Fitting a minibinder to a DUF3558 protein from Amycolatopsis

A surface that mixes opposite charges, exposed loop backbone and nonpolar patches poses a chemical puzzle: a side chain that suits one group may sit badly beside the next, and any polar group that loses its water needs a new partner. The target here, a DUF3558 domain-containing protein from Amycolatopsis, presents such a site to a 64-residue minibinder.

Target sequence: MDIPIDLARFKQAPCSGLTDAQAQELVGPTVESKARPNGDAGPGCGWSPPAAARPLVYVVFGGQTNRGLTAVYEAKGKAYKFVEPLASVDDYPLVAFGAEDERATKGHCLVAVGTSNSEVISIGLEQSEANIGKKDPCDTAREVAIRVLATVRGAN

Starting binder: MSEEEETIRVVLEDLHKKGFEVVFEYEAEPEPNIPNLLIIPTPDVVEVIVKVNGKQRVFILMPK

Backbone model:
């Protein structure tokens, strides 16, 4: 990665990580944001339709242990039997990971974006039930990463 | 055992099989804008939140 990203603003206001237009594009026209700035996994925001579990975009800014993407790779073959590097976004590395590959079976993908040597943005993607097995959730998570990175870089 | 307690048991057992262990747990006032079950995975930890008996149970899990 070329330039580390300062996440401080988005740790204070994690739902500002996607604009309303971006959230509507990714989730749908009725999307609502659910802010958890003091969440124990880190400051985060969820986007989903009202009263629906899916589709879900969940973004967490930063991590608990400040190990960046190392946390993923150190757990590869242990807790994370699924680890698949994705195409970078503007030279920021992306990796899909999970305990298992649940793309086809559950429409689920978890992606970490390396924003510095010690920081990540974590993106959890749950496809709508209709899209399970039809739309790769890691592709959709990468589309989320593109939009979040555009927003956070534009603010810096 | 309530339906919500059964949910906790099933979710934590699944995560345990996947190589995670609970390192911290607590109870708090419920957050009004989140669902009855929310699982937030990150590279470092998994946070599980379940609404039970008018409260919110929170579990923090780490990879073994």

All structures and outcomes here come from computing and comparing complexes, not from measurement. Each step edits the reference, meaning the best design so far, and is judged against it.

Step 1. The edit p.Ile60Asp changes a residue in the binder's fourth strand that rests against target Asp40. It is predicted to be tolerated, with no real change, so the reference stays. The aspartate keeps that contact despite the like charges, which suggests that this position is not very demanding.

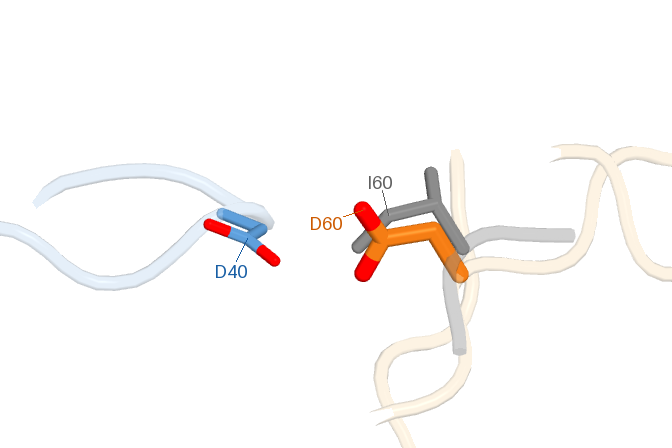
Close-up of p.Ile60Asp beside target Asp40, with the old side chain gray, the new one orange and the target blue. Each close-up shows one of several predicted models, with close polar atoms joined by dashes; a bond that most other predictions lack is treated as absent in the text.

Step 2. In a binder loop, p.Glu31Arg replaces a glutamate that forms a salt bridge with target Arg36. The edit is predicted to be severely damaging and is dropped. No reliable binding arrangement emerges, plausibly because an attraction to Arg36 becomes a repulsion.

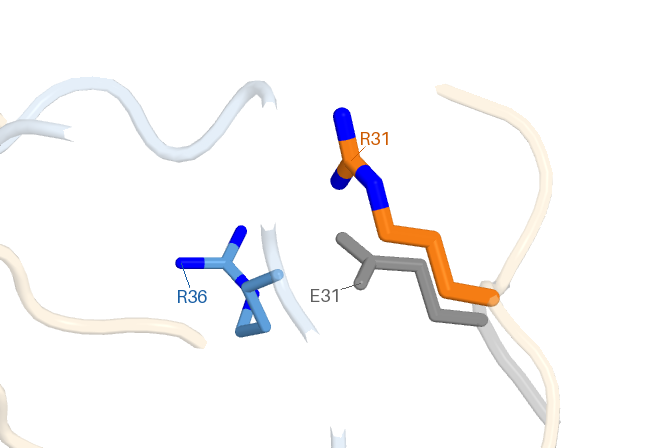
The edit p.Glu31Arg near target Arg36, with the variant overlaid on the earlier design's pose.

Step 3. With p.Tyr26Arg, the binder's first strand exchanges a tyrosine that lies against target Asp40 and hydrogen-bonds to it. This is predicted to be advantageous, and the variant becomes the reference. Arg26 forms a salt bridge with Asp40, probably a better match for a carboxylate than a neutral hydroxyl. Elsewhere, binder Asp44 gains a salt bridge with target Arg67, and binder Glu47 settles against target Ala41.

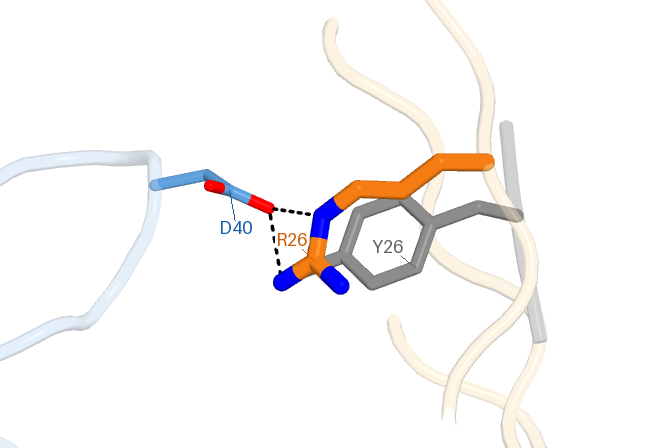
The edit p.Tyr26Arg beside target Asp40.

Step 4. The edit p.Glu47Lys alters a third-strand glutamate that pairs with target Arg36 and hydrogen-bonds to the backbone of target Asp40 and Ala41, close to Asp40's negative charge. Predicted to be severely damaging, it is discarded. The binder can no longer be placed with confidence, likely because lysine can neither pair with arginine nor accept hydrogen bonds from backbone amides.

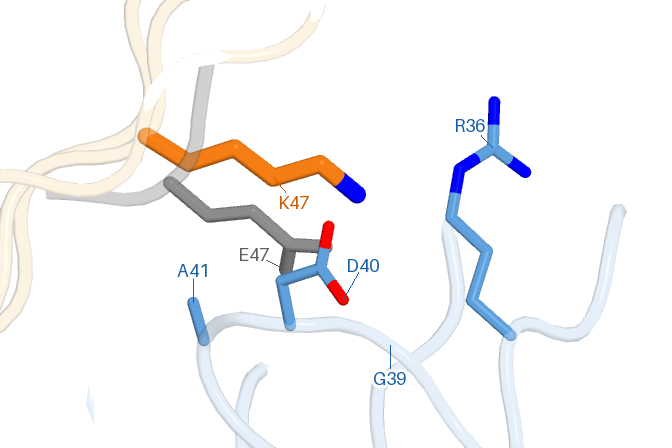
The edit p.Glu47Lys among target Arg36, Gly39, Asp40 and Ala41.

Step 5. Two fourth-strand edits come together, p.Gln56Glu and p.Pro63Asp. Binder Gln56 only grazes target Arg36, while binder Pro63 brushes target Ala75, Ala79 and Tyr80. The pair is predicted to be strongly damaging, and neither is kept. Glu56 forms a salt bridge with Arg36 and Asp63 meets Ala79, but binder Ile40 loses contact with Arg36, binder Arg26 comes near that like charge, and the bridge to target Arg67 disappears. The cost could lie in this rearrangement or in putting a charge by a nonpolar patch; the edits are not separated.

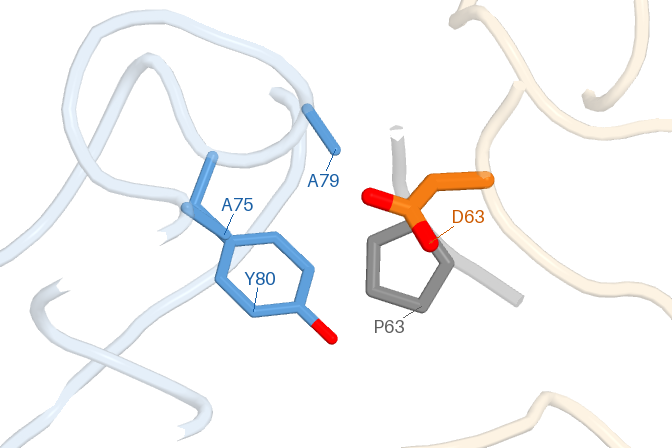
The edit p.Pro63Asp with target Ala75, Ala79 and Tyr80.

Step 6. On the binder's helix, p.His16Lys changes a residue with no lasting target contact. The prediction is advantageous, making this the new reference. Lys16 has no steady partner either, although a backbone hydrogen bond appears between binder Lys64 and target Ala79. Contacts at the edited position do not explain the gain.

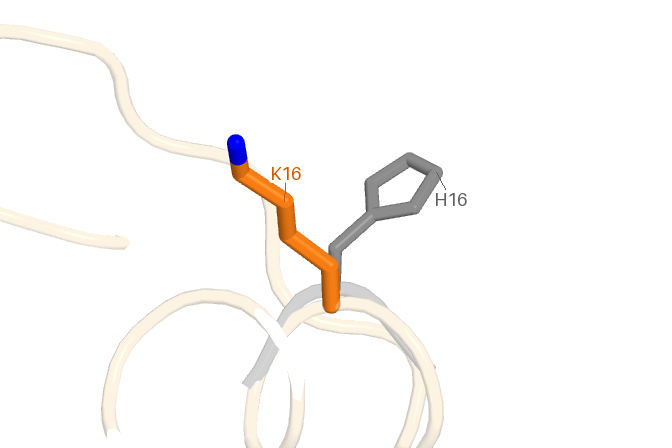
The edit p.His16Lys, with no target residue near enough to draw.

Step 7. The edit p.Phe20Ala trims a first-strand ring that sits against target Ala79 and Tyr80. It is predicted to be highly damaging, so phenylalanine stays. Alanine makes no steady contact, and the lost nonpolar packing is the likely cause. Charges also shift: binder Lys18 pairs with target Glu102 but nears target Lys106, binder Arg26 nears target Arg36, and the bridge to target Arg67 is lost.

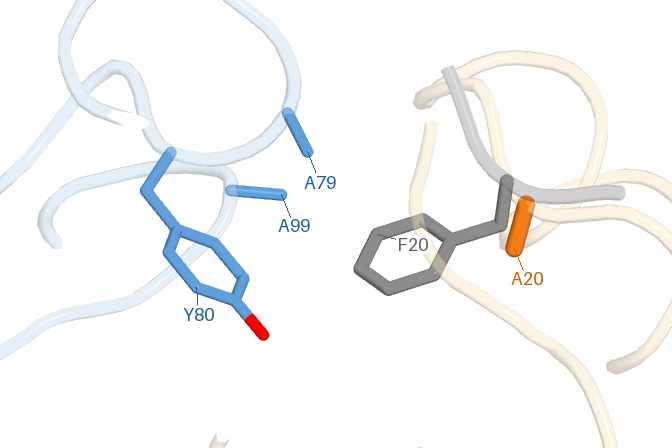
The edit p.Phe20Ala with target Ala79, Tyr80 and Ala99.

Step 8. Here p.Phe24Met accompanies p.Pro41Ala. Binder Phe24, in the first strand, scarcely reaches target Asp40, and binder Pro41, in the second, leans on target Leu110. Together the edits are predicted to be advantageous, and both enter the reference. Met24 now lies against Asp40, the new alanine retains Leu110, and binder Ile34 meets target Lys34, while contacts with target Gly63, Ala79 and Tyr80 are lost elsewhere. Flexible methionine may fit better than a rigid ring, but neither edit can be credited alone.

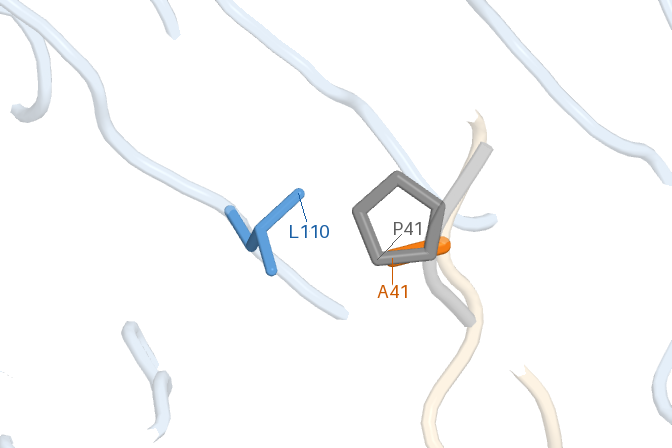
The edit p.Pro41Ala beside target Leu110.

Step 9. Next, p.Ala41Ser adds a hydroxyl to the binder alanine touching target Leu110. The change is predicted to be tolerated but brings no gain, and alanine remains. Serine still touches Leu110, while binder Asn33 takes over from Ile34 against target Lys34. Either small side chain apparently fits.

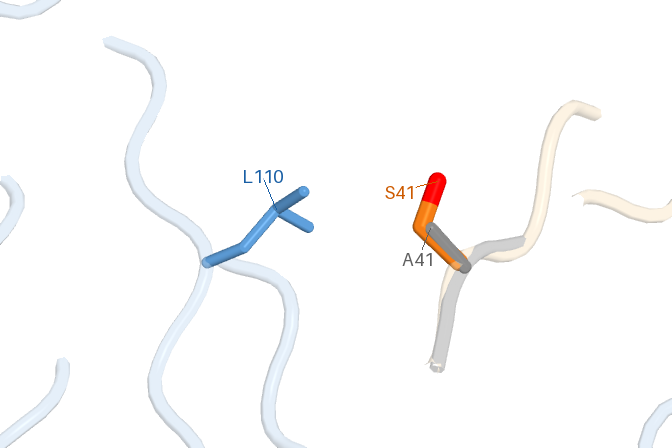
The edit p.Ala41Ser beside target Leu110.

Step 10. The edit p.Glu47Arg returns to the binder glutamate that links target Arg36 with the backbone of target Asp40 and Ala41. A severely damaging effect is predicted, and the reference stands. As with lysine, no dependable complex emerges. Any attraction to Asp40 seems unable to replace what the carboxylate provides.

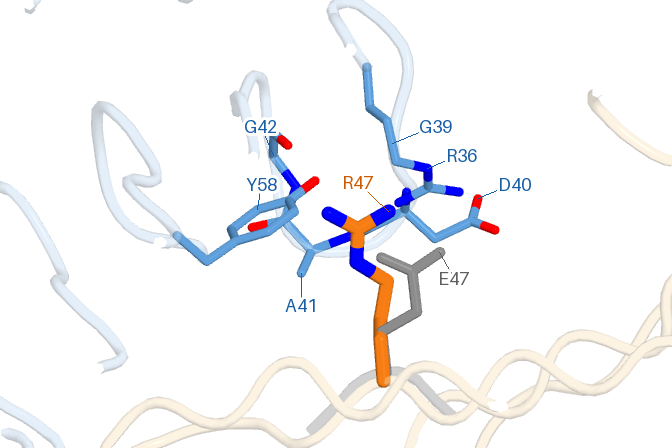
The edit p.Glu47Arg overlaid on the earlier design's pose, with target Arg36, Gly39, Asp40, Ala41, Gly42 and Tyr58.

Step 11. In p.Pro43Ala, the old binder loop residue nestles among target Ala71, Val72, Phe97 and Val120, with a backbone hydrogen bond to target Tyr80. The edit is predicted to be advantageous and is carried forward. Alanine keeps only Val120 among those packing partners, but its backbone now bonds to target Ser122 as well as Tyr80. Unlike proline, alanine has an amide hydrogen to donate, which may explain the gain. Elsewhere the binder adds contacts with target Asp40, Gly63 and Ala75 and gives up those with target Lys34 and Arg67.

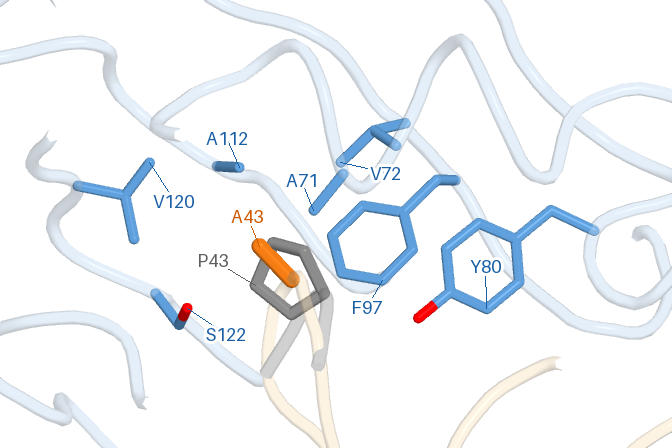
The edit p.Pro43Ala among target Ala71, Val72, Tyr80, Phe97, Ala112, Val120 and Ser122.

Step 12. The edits p.Glu47Asp and p.Pro63Ile shorten the binder acid that engages target Arg36, Asp40 and Ala41, and replace the proline resting on target Ala75, Ala79 and Tyr80. This combination is predicted to be severely damaging and is set aside. The binder's placement becomes uncertain. Aspartate may be too short to span its partners, though the branched isoleucine could also be responsible.

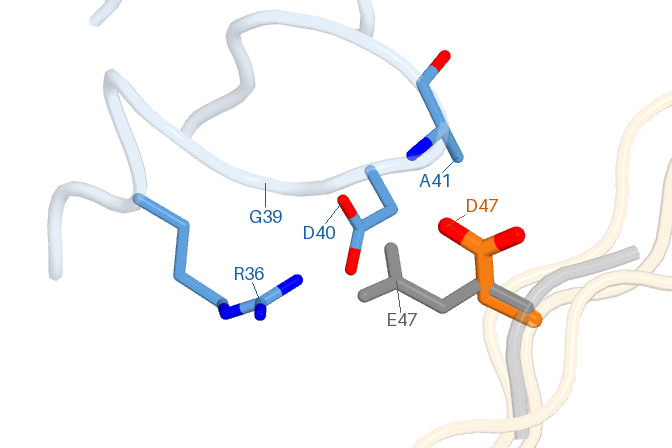
The edit p.Glu47Asp overlaid on the earlier design's pose, with target Arg36, Gly39, Asp40 and Ala41.

Step 13. Now p.Glu31Arg is paired with p.Asp44Met. Binder Glu31 bridges to target Arg36, while binder Asp44 lies along target Gly63, Gln64 and Thr65, hydrogen-bonding to the backbone of the latter two and to the threonine side chain. The predicted effect is severely damaging, and both edits are dropped. No trustworthy arrangement is found. Since p.Glu31Arg does this alone, the step says little about methionine.

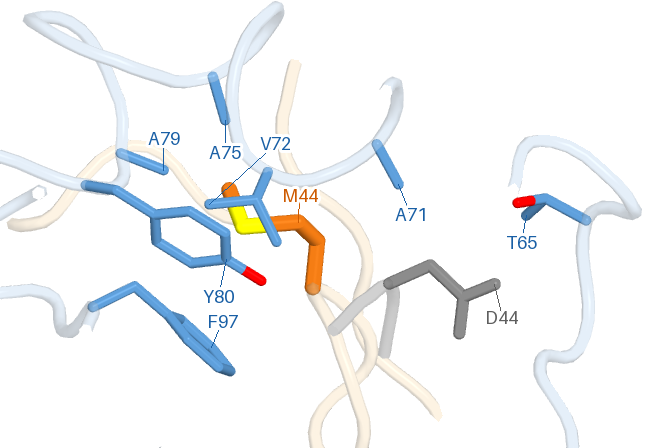
The edit p.Asp44Met overlaid on the earlier design's pose, with target Thr65, Ala71, Val72, Ala75, Ala79, Tyr80 and Phe97.

Step 14. In the binder's fourth strand, p.Val58Arg replaces a valine touching target Asp40. It is predicted to be tolerated, leaving the reference unchanged. The arginine ends up near the like charge of target Arg36 and forms no salt bridge with Asp40. Small shifts elsewhere may cancel out: binder Lys64 gains a backbone bond to target Ala79, while binder Ile40 and Pro63 each lose a contact.

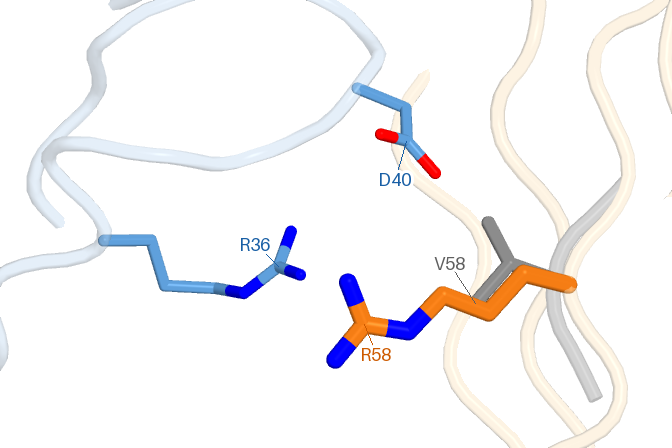
The edit p.Val58Arg with target Arg36 and Asp40.

Step 15. The edit p.Asp44Asn neutralizes the binder loop residue that hydrogen-bonds to target Gln64 and Thr65. It is predicted to be damaging and is not kept. Asparagine still touches target Gly63 and bonds to the Thr65 side chain, but loses Gln64 and the bonds to the backbone. The likely reason is that it swaps an acceptor oxygen for a donor group where the target's amides need acceptors.

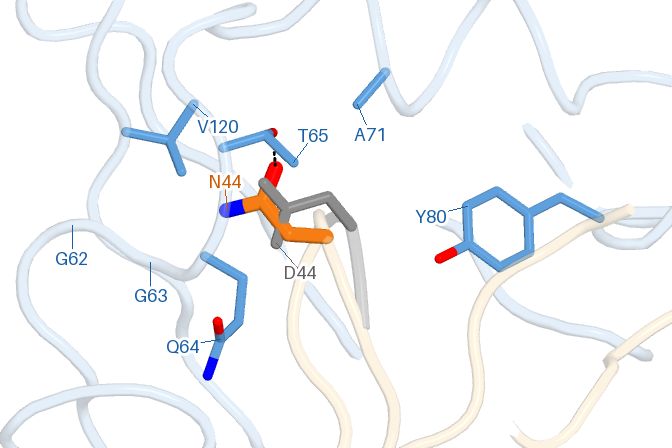
The edit p.Asp44Asn with target Gly62, Gly63, Gln64, Thr65, Ala71, Tyr80 and Val120.

Step 16. On the binder's helix, p.Lys18Leu changes a lysine lying against target Ala99. Leucine is predicted to be tolerated, without benefit, so lysine stays. The new side chain touches target Ala99 and Glu100, suggesting that a hydrocarbon surface suffices here and the charge is dispensable.

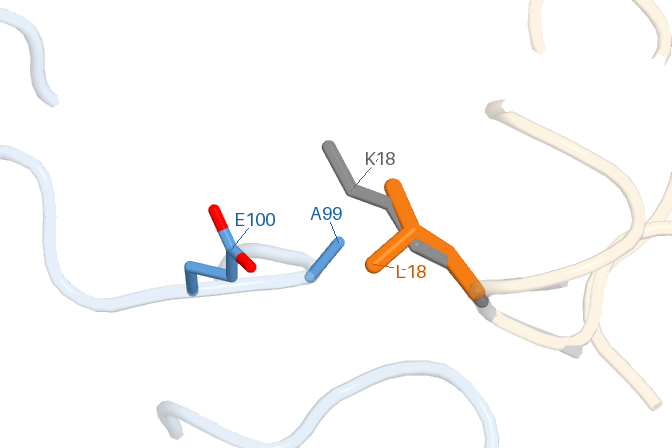
The edit p.Lys18Leu beside target Ala99 and Glu100.

Step 17. Two aromatic residues arrive with p.Glu31Tyr and p.Pro63Phe, replacing a salt-bridge partner of target Arg36 and the proline against target Ala75, Ala79 and Tyr80. They are predicted to be severely damaging together, and the reference holds. No convincing complex results. Losing the bridge would fit the other edits at binder position 31, but added bulk at position 63 may contribute.

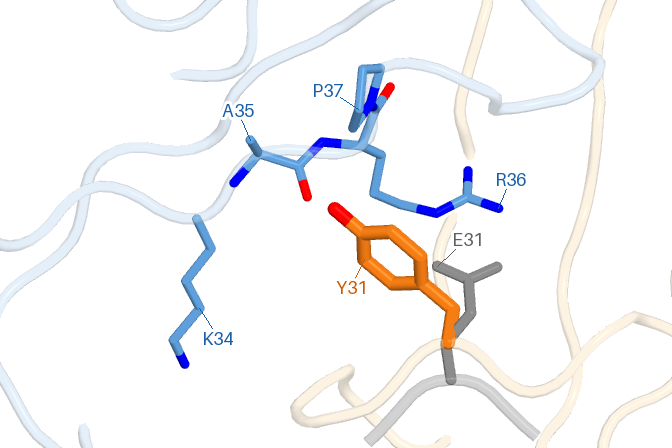
The edit p.Glu31Tyr overlaid on the earlier design's pose, with target Lys34, Ala35, Arg36 and Pro37.

Step 18. The edit p.Arg26Met puts a neutral chain in place of the binder arginine paired with target Asp40. Predicted to be strongly damaging, it is rejected. The binder docks differently, with Met26 against target Tyr58, Leu110 and Gly124. Both tyrosine and arginine offer Asp40 a polar partner, so that interaction probably helps set the orientation.

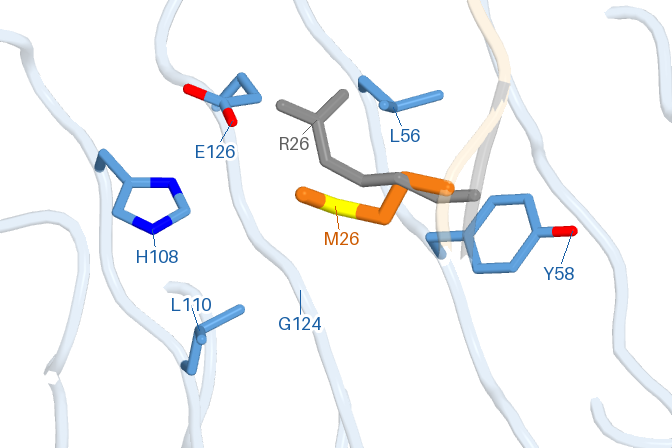
The edit p.Arg26Met, with the earlier binder overlaid on the variant's pose, near target Leu56, Tyr58, His108, Leu110, Gly124 and Glu126.

The best design overall is the reference from step 11, carrying p.His16Lys, p.Phe24Met, p.Tyr26Arg, p.Pro41Ala and p.Pro43Ala. Its interface is modelled with confidence and is predicted to be far better than the starting one.

Final binder: MSEEEETIRVVLEDLKKKGFEVVMEREAEPEPNIPNLLIIATADVVEVIVKVNGKQRVFILMPK

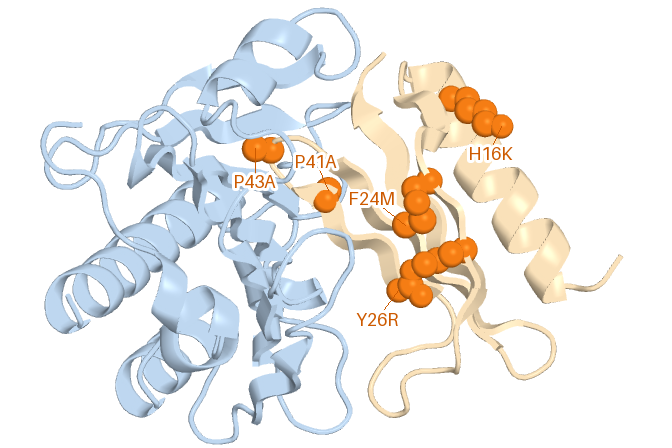
The whole final complex, with the target pale blue, the binder pale orange and side chains that differ from the start as orange spheres.

The predictions favor a binder that gives target Arg36 and Asp40 their own partners. Glutamates at binder positions 31 and 47 pair with Arg36, the latter also holding the adjacent loop backbone, while arginine at position 26 pairs with Asp40. They also favor backbone hydrogen bonding, with aspartate at binder position 44 facing target Gln64 and Thr65, and alanine rather than proline at position 43 facing target Tyr80 and Ser122. Binder Phe20 supplies a large nonpolar surface against target Ala79 and Tyr80, and a small residue at binder position 41 suits target Leu110.

Binder positions 18, 58 and 60 accept the alternatives tried, whereas Pro63 is best left alone on weaker evidence, since it changes only alongside other edits. The predictions disfavor positive charge at binder positions 31 and 47, a nonpolar side chain at 26, a neutral amide at 44 and trimming the ring at 20.